# Side-chain changes in a nanobody designed against a ladderlectin-like protein

The starting design is a 125-residue nanobody (VHH) that rests its three CDR loops and part of its framework against ladderlectin-like isoform X1 from Poeciliinae. All structures and binding outcomes here are computed, and none comes from measurement.

Target sequence: MKTLTLLFCAFLALNQAAVVPERQDENLENAEVLQPEAGDAVPNEDLEVMTVQSCSWGWSLFNGRCYRYFSAYRTWAQAEKNCLTMQANLASIHSYEEYEFIHRLILDSVNSHVETWIGGTNAQESSVWLWSDGSNFLDANWCPGQPYSGNRCATMNYLVNGCWRSYPCTNTRPYVCVKRN

Starting design: EVQLVESGGGLVQPGGSLRLSCAASGFTVSSYRMAWFRQAPGKEREGVSGINLRLGTTYYADSVKGRFTISSDNAKNTVYLQMNSLRPEDTAVYYCARQKRPRGEPGLESEYGYWGKGTLVTVSS

Structure prediction before any mutation:
Amino acid sequence: MKTLTLLFCAFLALNQAAVVPERQDENLENAEVLQPEAGDAVPNEDLEVMTVQSCSWGWSLFNGRCYRYFSAYRTWAQAEKNCLTMQANLASIHSYEEYEFIHRLILDSVNSHVETWIGGTNAQESSVWLWSDGSNFLDANWCPGQPYSGNRCATMNYLVNGCWRSYPCTNTRPYVCVKRN
Amino acid sequence: EVQLVESGGGLVQPGGSLRLSCAASGFTVSSYRMAWFRQAPGKEREGVSGINLRLGTTYYADSVKGRFTISSDNAKNTVYLQMNSLRPEDTAVYYCARQKRPRGEPGLESEYGYWGKGTLVTVSS
Repeated sequence: MKTLTLLFCAFLALNQAAVVPERQDENLENAEVLQPEAGDAVPNEDLEVMTVQSCSWGWSLFNGRCYRYFSAYRTWAQAEKNCLTMQANLASIHSYEEYEFIHRLILDSVNSHVETWIGGTNAQESSVWLWSDGSNFLDANWCPGQPYSGNRCATMNYLVNGCWRSYPCTNTRPYVCVKRN
Repeated sequence: EVQLVESGGGLVQPGGSLRLSCAASGFTVSSYRMAWFRQAPGKEREGVSGINLRLGTTYYADSVKGRFTISSDNAKNTVYLQMNSLRPEDTAVYYCARQKRPRGEPGLESEYGYWGKGTLVTVSS
């Protein structure tokens, strides 16, 4: 079972300074057509050939999922409930590339390194970590010495490299929601 | 002295296409979130599409997904909105906007603090 969220390569290039002239736009799959030619608009006969994946206003696409950072401070459960009102969950993280994207999303949203709720919790049984969206919790990026024992919830960006810690679920933090495209 | 100047609006038949341009000065478009908003007569202004060049992401109102595409040309410091398969309900004044500094949550109109004067798009037979 697996799903793989790839491909950071194109994304990394996009986050360097210059960007994509709209040509290479970020999304090779997205639009190699975005070429503004001088003066000539291509008729849109290519239209049904490509379906562009995109996220709703305010959400950012990465590998088929849409993410959004919220700066409001909420407890873990209140944050999860807020994500649910938008048909989303607190973010689950399944690859280094997804983790790195979320790290950059947070930095872009607040221009600082901020410890942020993600969807992991062991509140039901302290030896069992679960993602709130029901996906399988397999690999984690715990900071050294983490997680602490006890029934807690996961944050990312505890240390500057973005690693995770377990944190009391009733404390408040900003958060990231994720939903399918 | 941030300035945003839209162009490319006009009258077009349903099913047609237009490309709007937003020429920016006083800042570099690749450093900020940029967006297009529109306001139809008698309605509140609404977000249409946004681009975040630092993350390389774009996003769209549900009503325009699949028909509109936002892009930029960083050498010309310009953001574009390609509008295909236009419908009468796309008739509106379209505004280009830049997010304020230092930051804010994406998706909120109140996070945009610099606005062009707008360009009118009319879709009508």

Numbering is sequential along each chain, without an antibody scheme, and residues belong to the binder unless marked as the target's. Arg33, Asn52 and Arg54 converge on target Asp108, while Ala35, Phe37 and Tyr59 lie against target Trp57. In CDR3, Arg103 rests along target Ser109 to Asn111, and Glu105 reaches target Ser71.

## Round 1: G50Y and E105D

If G50Y and E105D are applied, predicted binding falls sharply, and the starting design remains the current lead. Gly50 grazes target Trp57, and Glu105 hydrogen-bonds to target Ser71. Tyrosine may crowd the tryptophan, and the shorter aspartate may fall short of the serine, but the variant cannot be placed reliably.

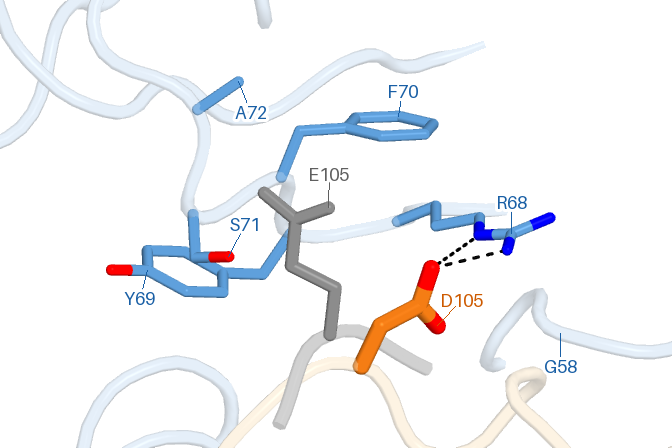
E105D near target Arg68 and Ser71, with the old side chain gray, the new one orange and target residues blue. In every panel, a dashed line is a polar contact in that particular model; only those that persist from model to model count as bonds in the text.

## Round 2: R33H, N52R and Q99N

The R33H, N52R and Q99N changes seem to help predicted binding, and all enter the current lead. In CDR1, His33 trades arginine's salt bridge to target Asp108 for a hydrogen bond and packing. In CDR2, Arg52 replaces asparagine's hydrogen bond to that aspartate with a salt bridge and also hydrogen-bonds to target Ser60 and Ser109. Position 99 makes no lasting contact either way. The positive charge may be better placed at 52, though no change is tested alone.

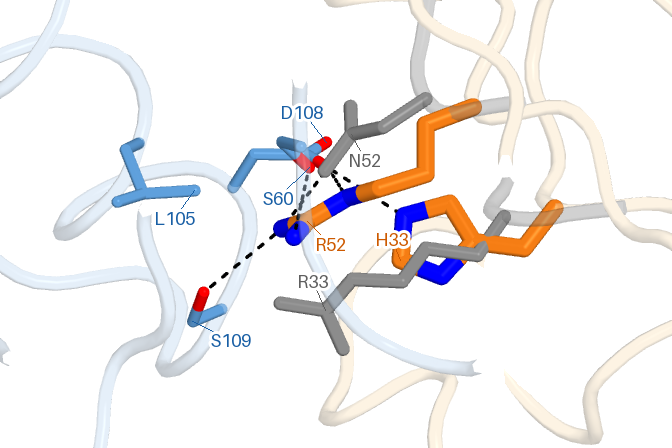
N52R and R33H with target Ser60, Asp108 and Ser109.

## Round 3: T58A and P102G

After T58A and P102G, the binder is expected to bind tighter, and both carry forward. Position 58 only brushes target Cys55 and Trp59 before and after, while Gly102 gives up proline's faint contact with target Asp108. These contacts do not explain the gain, although a more flexible CDR3 might ease the accompanying shift in pose.

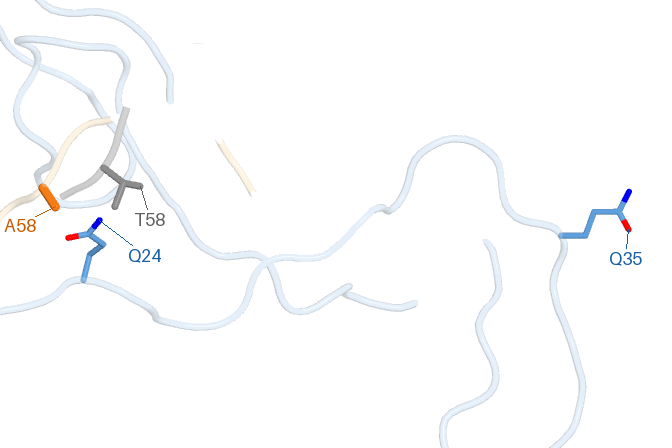
T58A with target Gln24 and Gln35.

## Round 4: R52F and R54H

With R52F and R54H, the binder is predicted to hold the target far less firmly, so both are dropped. Each arginine forms a salt bridge with target Asp108, which phenylalanine and a mostly neutral histidine are ill suited to replace. Lost charge is a plausible cause, but no dependable pose emerges.

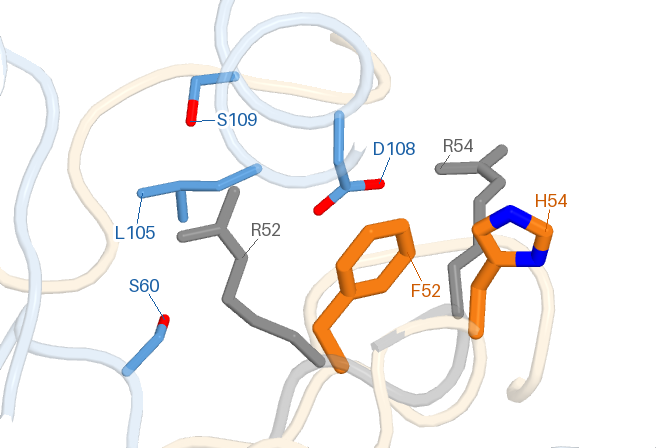
R52F and R54H laid onto the earlier design's pose, with target Ser60, Asp108 and Ser109.

## Round 5: V29I and S31D

The V29I and S31D variant is a better predicted binder than the current lead and replaces it. Neither CDR1 position steadily touches the target before or after, so the effect is presumably indirect. As the pose shifts, Pro106 settles against target Gly58, and Arg54 loses its salt bridge to target Asp108, suggesting that this bridge is dispensable.

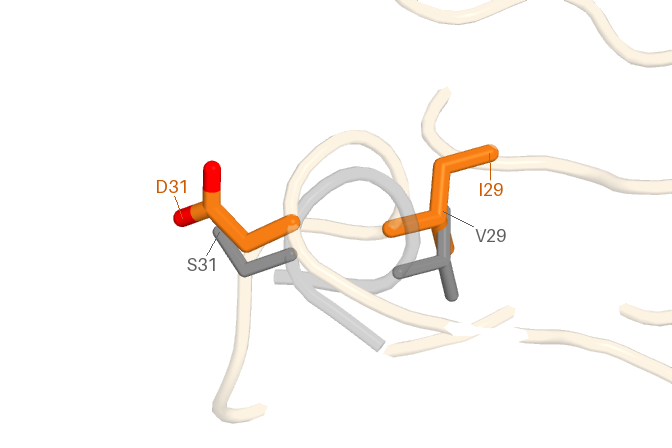
V29I and S31D, with no target residue close enough to draw.

## Round 6: G56N and R103F

If G56N and R103F are introduced, predicted binding stays about level, and the current lead stands. Asn56 loses glycine's glancing contact with target Pro21. Arg103 lies against target Leu107, Asp108 and Asn111, hydrogen-bonding to the last, whereas Phe103 covers target Asp108, Val110 and Asn111 without that bond. Glu105 exchanges a hydrogen bond to target Ser71 for a salt bridge with target Arg68. These gains and losses may cancel.

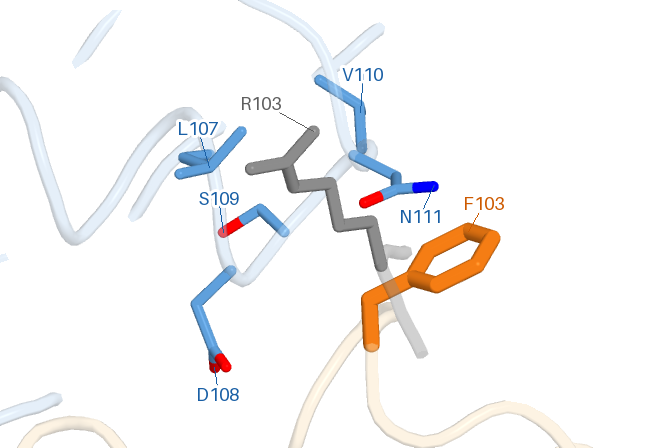
R103F beside target Leu107 to Asn111.

## Round 7: Y59S and R103N

The Y59S and R103N changes seem to hurt modelled binding badly and are discarded. Ser59 keeps tyrosine's contact with target Trp57 but loses target Gly58, as does Pro106. Asn103 retains only packing against target Asn111. Both smaller side chains cover less of the target, which probably contributes to the decline.

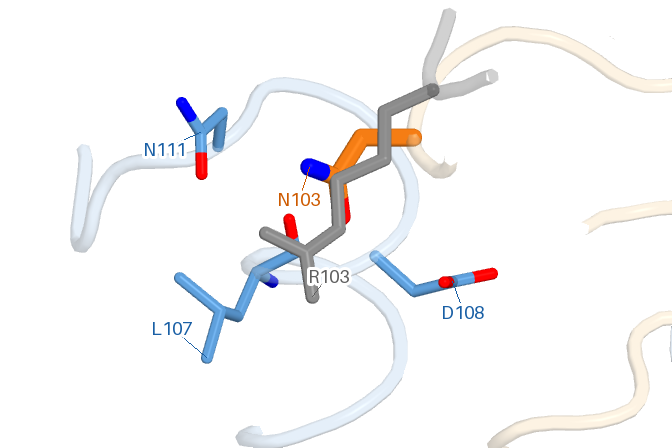
R103N with target Leu107, Asp108 and Asn111.

## Round 8: G56R and T57S

After G56R and T57S, the binder is expected to bind more loosely, and neither is kept. Arg56 reaches target Leu28. Ser57 stays against target Ser60 and adds a hydrogen bond to the backbone of target Leu61, but loses threonine's contact with target Phe101. The missing methyl group may matter beside that aromatic ring.

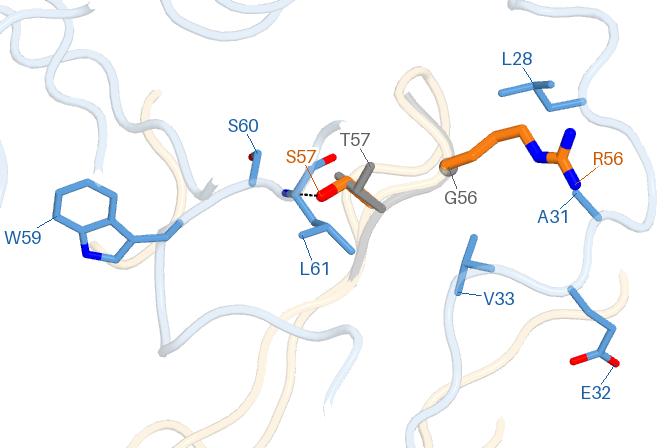
G56R and T57S with target Leu28, Ser60 and Leu61, the old binder laid onto the new pose.

## Round 9: R54H, G56R and Y59T

With R54H, G56R and Y59T, the modelled grip is much weaker, leaving the current lead in place. His54 rests on target Asp108, which Arg54 now only skims, and Arg56 finds no steady partner. Thr59 still touches target Trp57 and hydrogen-bonds to the target backbone from Cys55 to Trp59, but loses tyrosine's packing against target Gly58. Polar bonds may be a poor substitute for the ring, though the other changes could contribute.

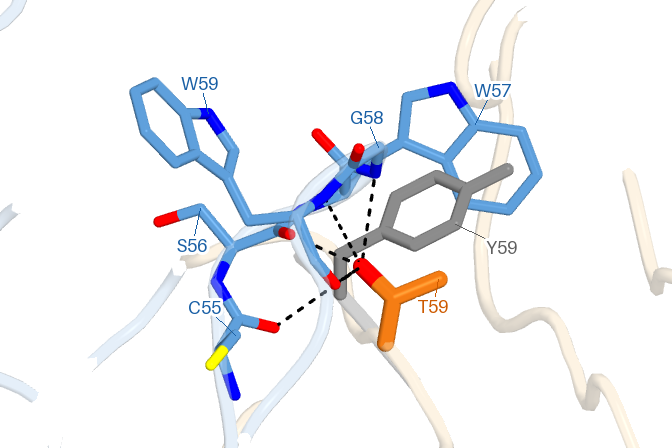
Y59T beside target Cys55 to Trp59.

## Round 10: G56L and E105S

The G56L and E105S variant is computed to be a far worse binder than the current lead and is set aside. Leu56 merely grazes target Glu29, Asn30 and Leu34. Ser105 hydrogen-bonds to the backbone of target Tyr69 and Ser71 but loses glutamate's bond to the latter's side chain. Glutamate's reach may matter, which would also fit round 1.

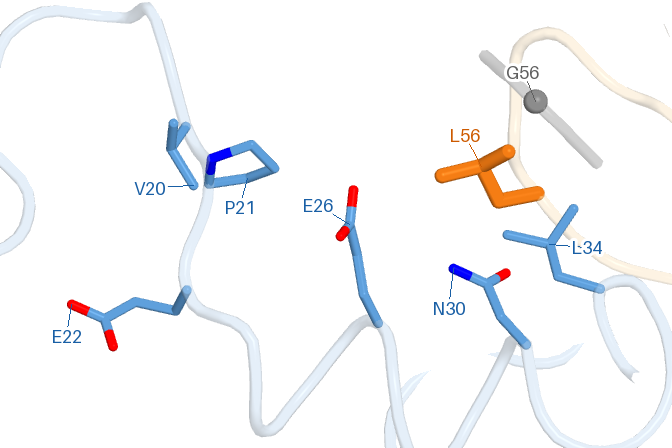
G56L with target Pro21, Asn30 and Leu34.

## Round 11: R103L and P106L

If R103L and P106L are applied, predicted binding drops steeply, so neither carries forward. Leu103 abandons arginine's contacts and only brushes target Ser109. Leu106 loses proline's seat on target Gly58 and scarcely reaches target Trp57. Gly104 also loses its backbone hydrogen bond with target Asp108, suggesting that CDR3 is partly unseated despite new packing by Arg52 and Glu105.

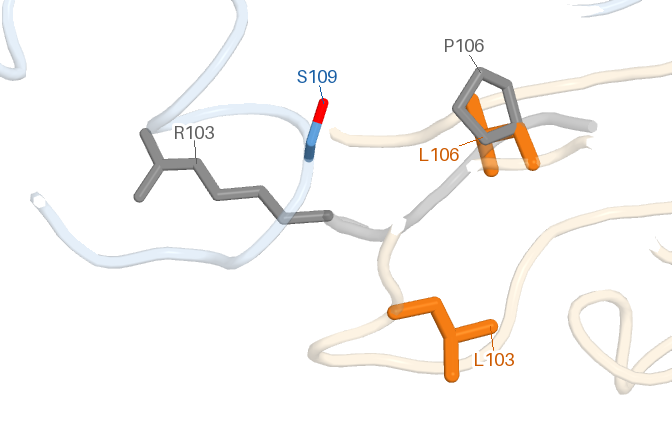
R103L and P106L with target Ser109, the old binder laid onto the new pose.

## Round 12: G56S and A58T

The G56S and A58T changes seem to do little to predicted binding, and the current lead is retained. Ser56 touches target Leu28 and hydrogen-bonds to its backbone, the restored Thr58 stays peripheral, and Leu55 gains contact with target Phe101. The added contacts bring no evident net benefit.

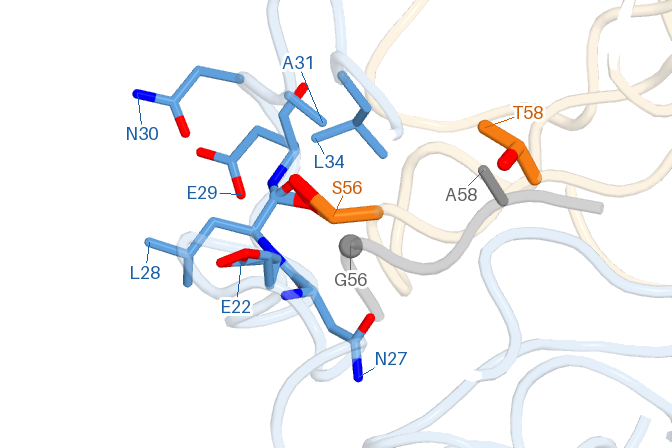
G56S and A58T near target Asn27, Leu28 and Glu29.

## Round 13: G56S, T57M and G102I

After G56S, T57M and G102I, binding is expected to be far looser, and the variant is dropped. Ser56 has no stable contact, and Ile102 only skims target Asn111. Met57 keeps target Phe101 but loses target Ser60. Despite gains elsewhere, Arg103 loses its hydrogen bond to target Asn111, and Pro106 leaves target Gly58. Since Ser56 is tolerated in round 12, bulk at 57 or 102 is the likelier cause.

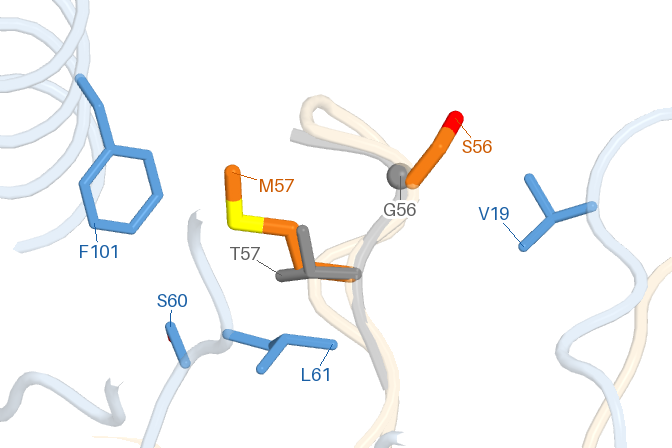
T57M and G56S with target Ser60 and Phe101, the old binder laid onto the new pose.

## Round 14: G56T, G104H and G107E

With G56T, G104H and G107E, the predicted hold is far less firm, and the current lead stays. Gly104 and Gly107 hydrogen-bond through their backbones to target Asp108 and Trp57, respectively. The variant sits differently: His104 pairs with the backbone of target Ser109, Glu107 lies against target Trp57 and forms a salt bridge with target Arg68, and Thr56 lacks a steady partner. The original fit may need these glycines' small size or flexibility.

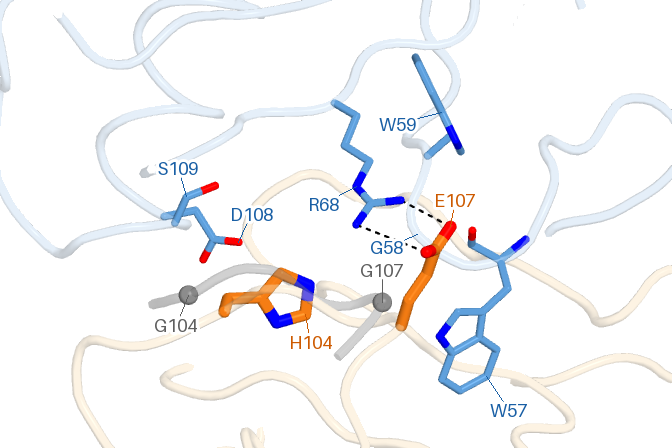
G104H and G107E with target Trp57, Arg68 and Ser109, the old binder laid onto the new pose.

## Round 15: R52Y, T57S and P106G

The R52Y, T57S and P106G variant is a much poorer predicted binder than the current lead and is not kept. Its placement is too uncertain to assign contacts. Tyrosine cannot reproduce the Arg52 salt bridge to target Asp108, echoing round 4, and the smaller residues may also sacrifice packing against target Phe101 and Gly58.

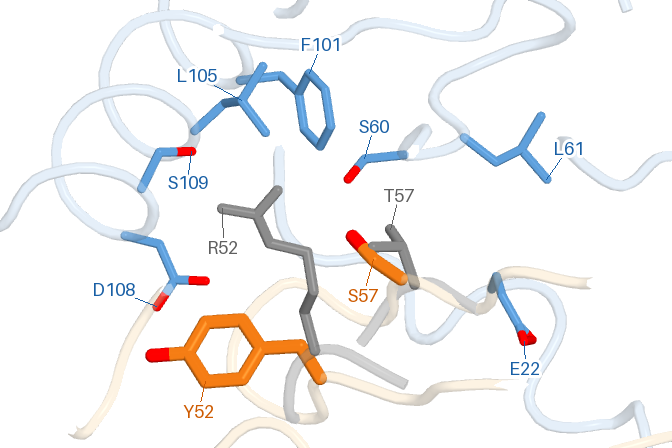
R52Y and T57S laid onto the earlier design's pose, with target Ser60, Phe101 and Asp108.

## Round 16: N99L, P106G and E109L

If N99L, P106G and E109L are made, computed binding declines greatly, so none is adopted. Positions 99 and 109 have no persistent target contact before or after. Gly106 loses proline's packing against target Gly58, and His33 no longer packs against target Asp108, although Tyr59, Lys65 and Arg103 gain contacts. Losing proline's rigid ring may unsettle CDR3, but the leucines could also act indirectly.

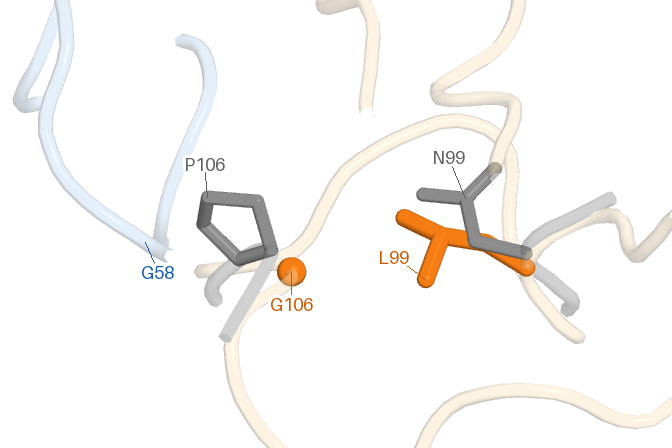
P106G and N99L with target Gly58.

## The final design: V29I, S31D, R33H, N52R, T58A, Q99N and P102G

The best design is the round 5 variant. It has a confidently modelled interface and is predicted to bind far better than the start.

Final design: EVQLVESGGGLVQPGGSLRLSCAASGFTISDYHMAWFRQAPGKEREGVSGIRLRLGTAYYADSVKGRFTISSDNAKNTVYLQMNSLRPEDTAVYYCARNKRGRGEPGLESEYGYWGKGTLVTVSS

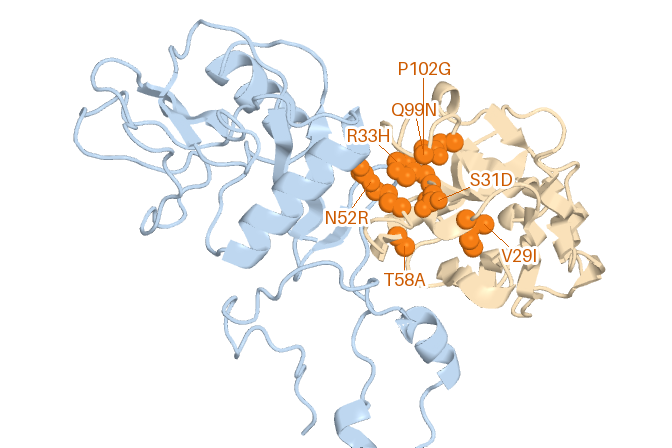
The final complex, with the target pale blue, the binder pale orange and side chains that differ from the start as orange spheres.

Because changes come in groups, preferences at single positions are inferences. Around target Asp108, the predictions favor a long, positive arginine at 52, supported by hydrogen-bonding His33 and nonpolar Leu55. Around target Trp57, they favor retaining aromatic Phe37 and Tyr59 and the backbone pairing of Tyr60. Compact Thr57 spans target Ser60 and Phe101.

In CDR3, they favor a large side chain with a flat group at 103 (arginine or perhaps phenylalanine), glutamate at 105 to reach target Ser71, proline at 106, and glycines at 104 and 107. They disfavor designs that put aromatics at 52, shrink 59 or 105, replace Pro106 or enlarge those glycines, even when new contacts appear.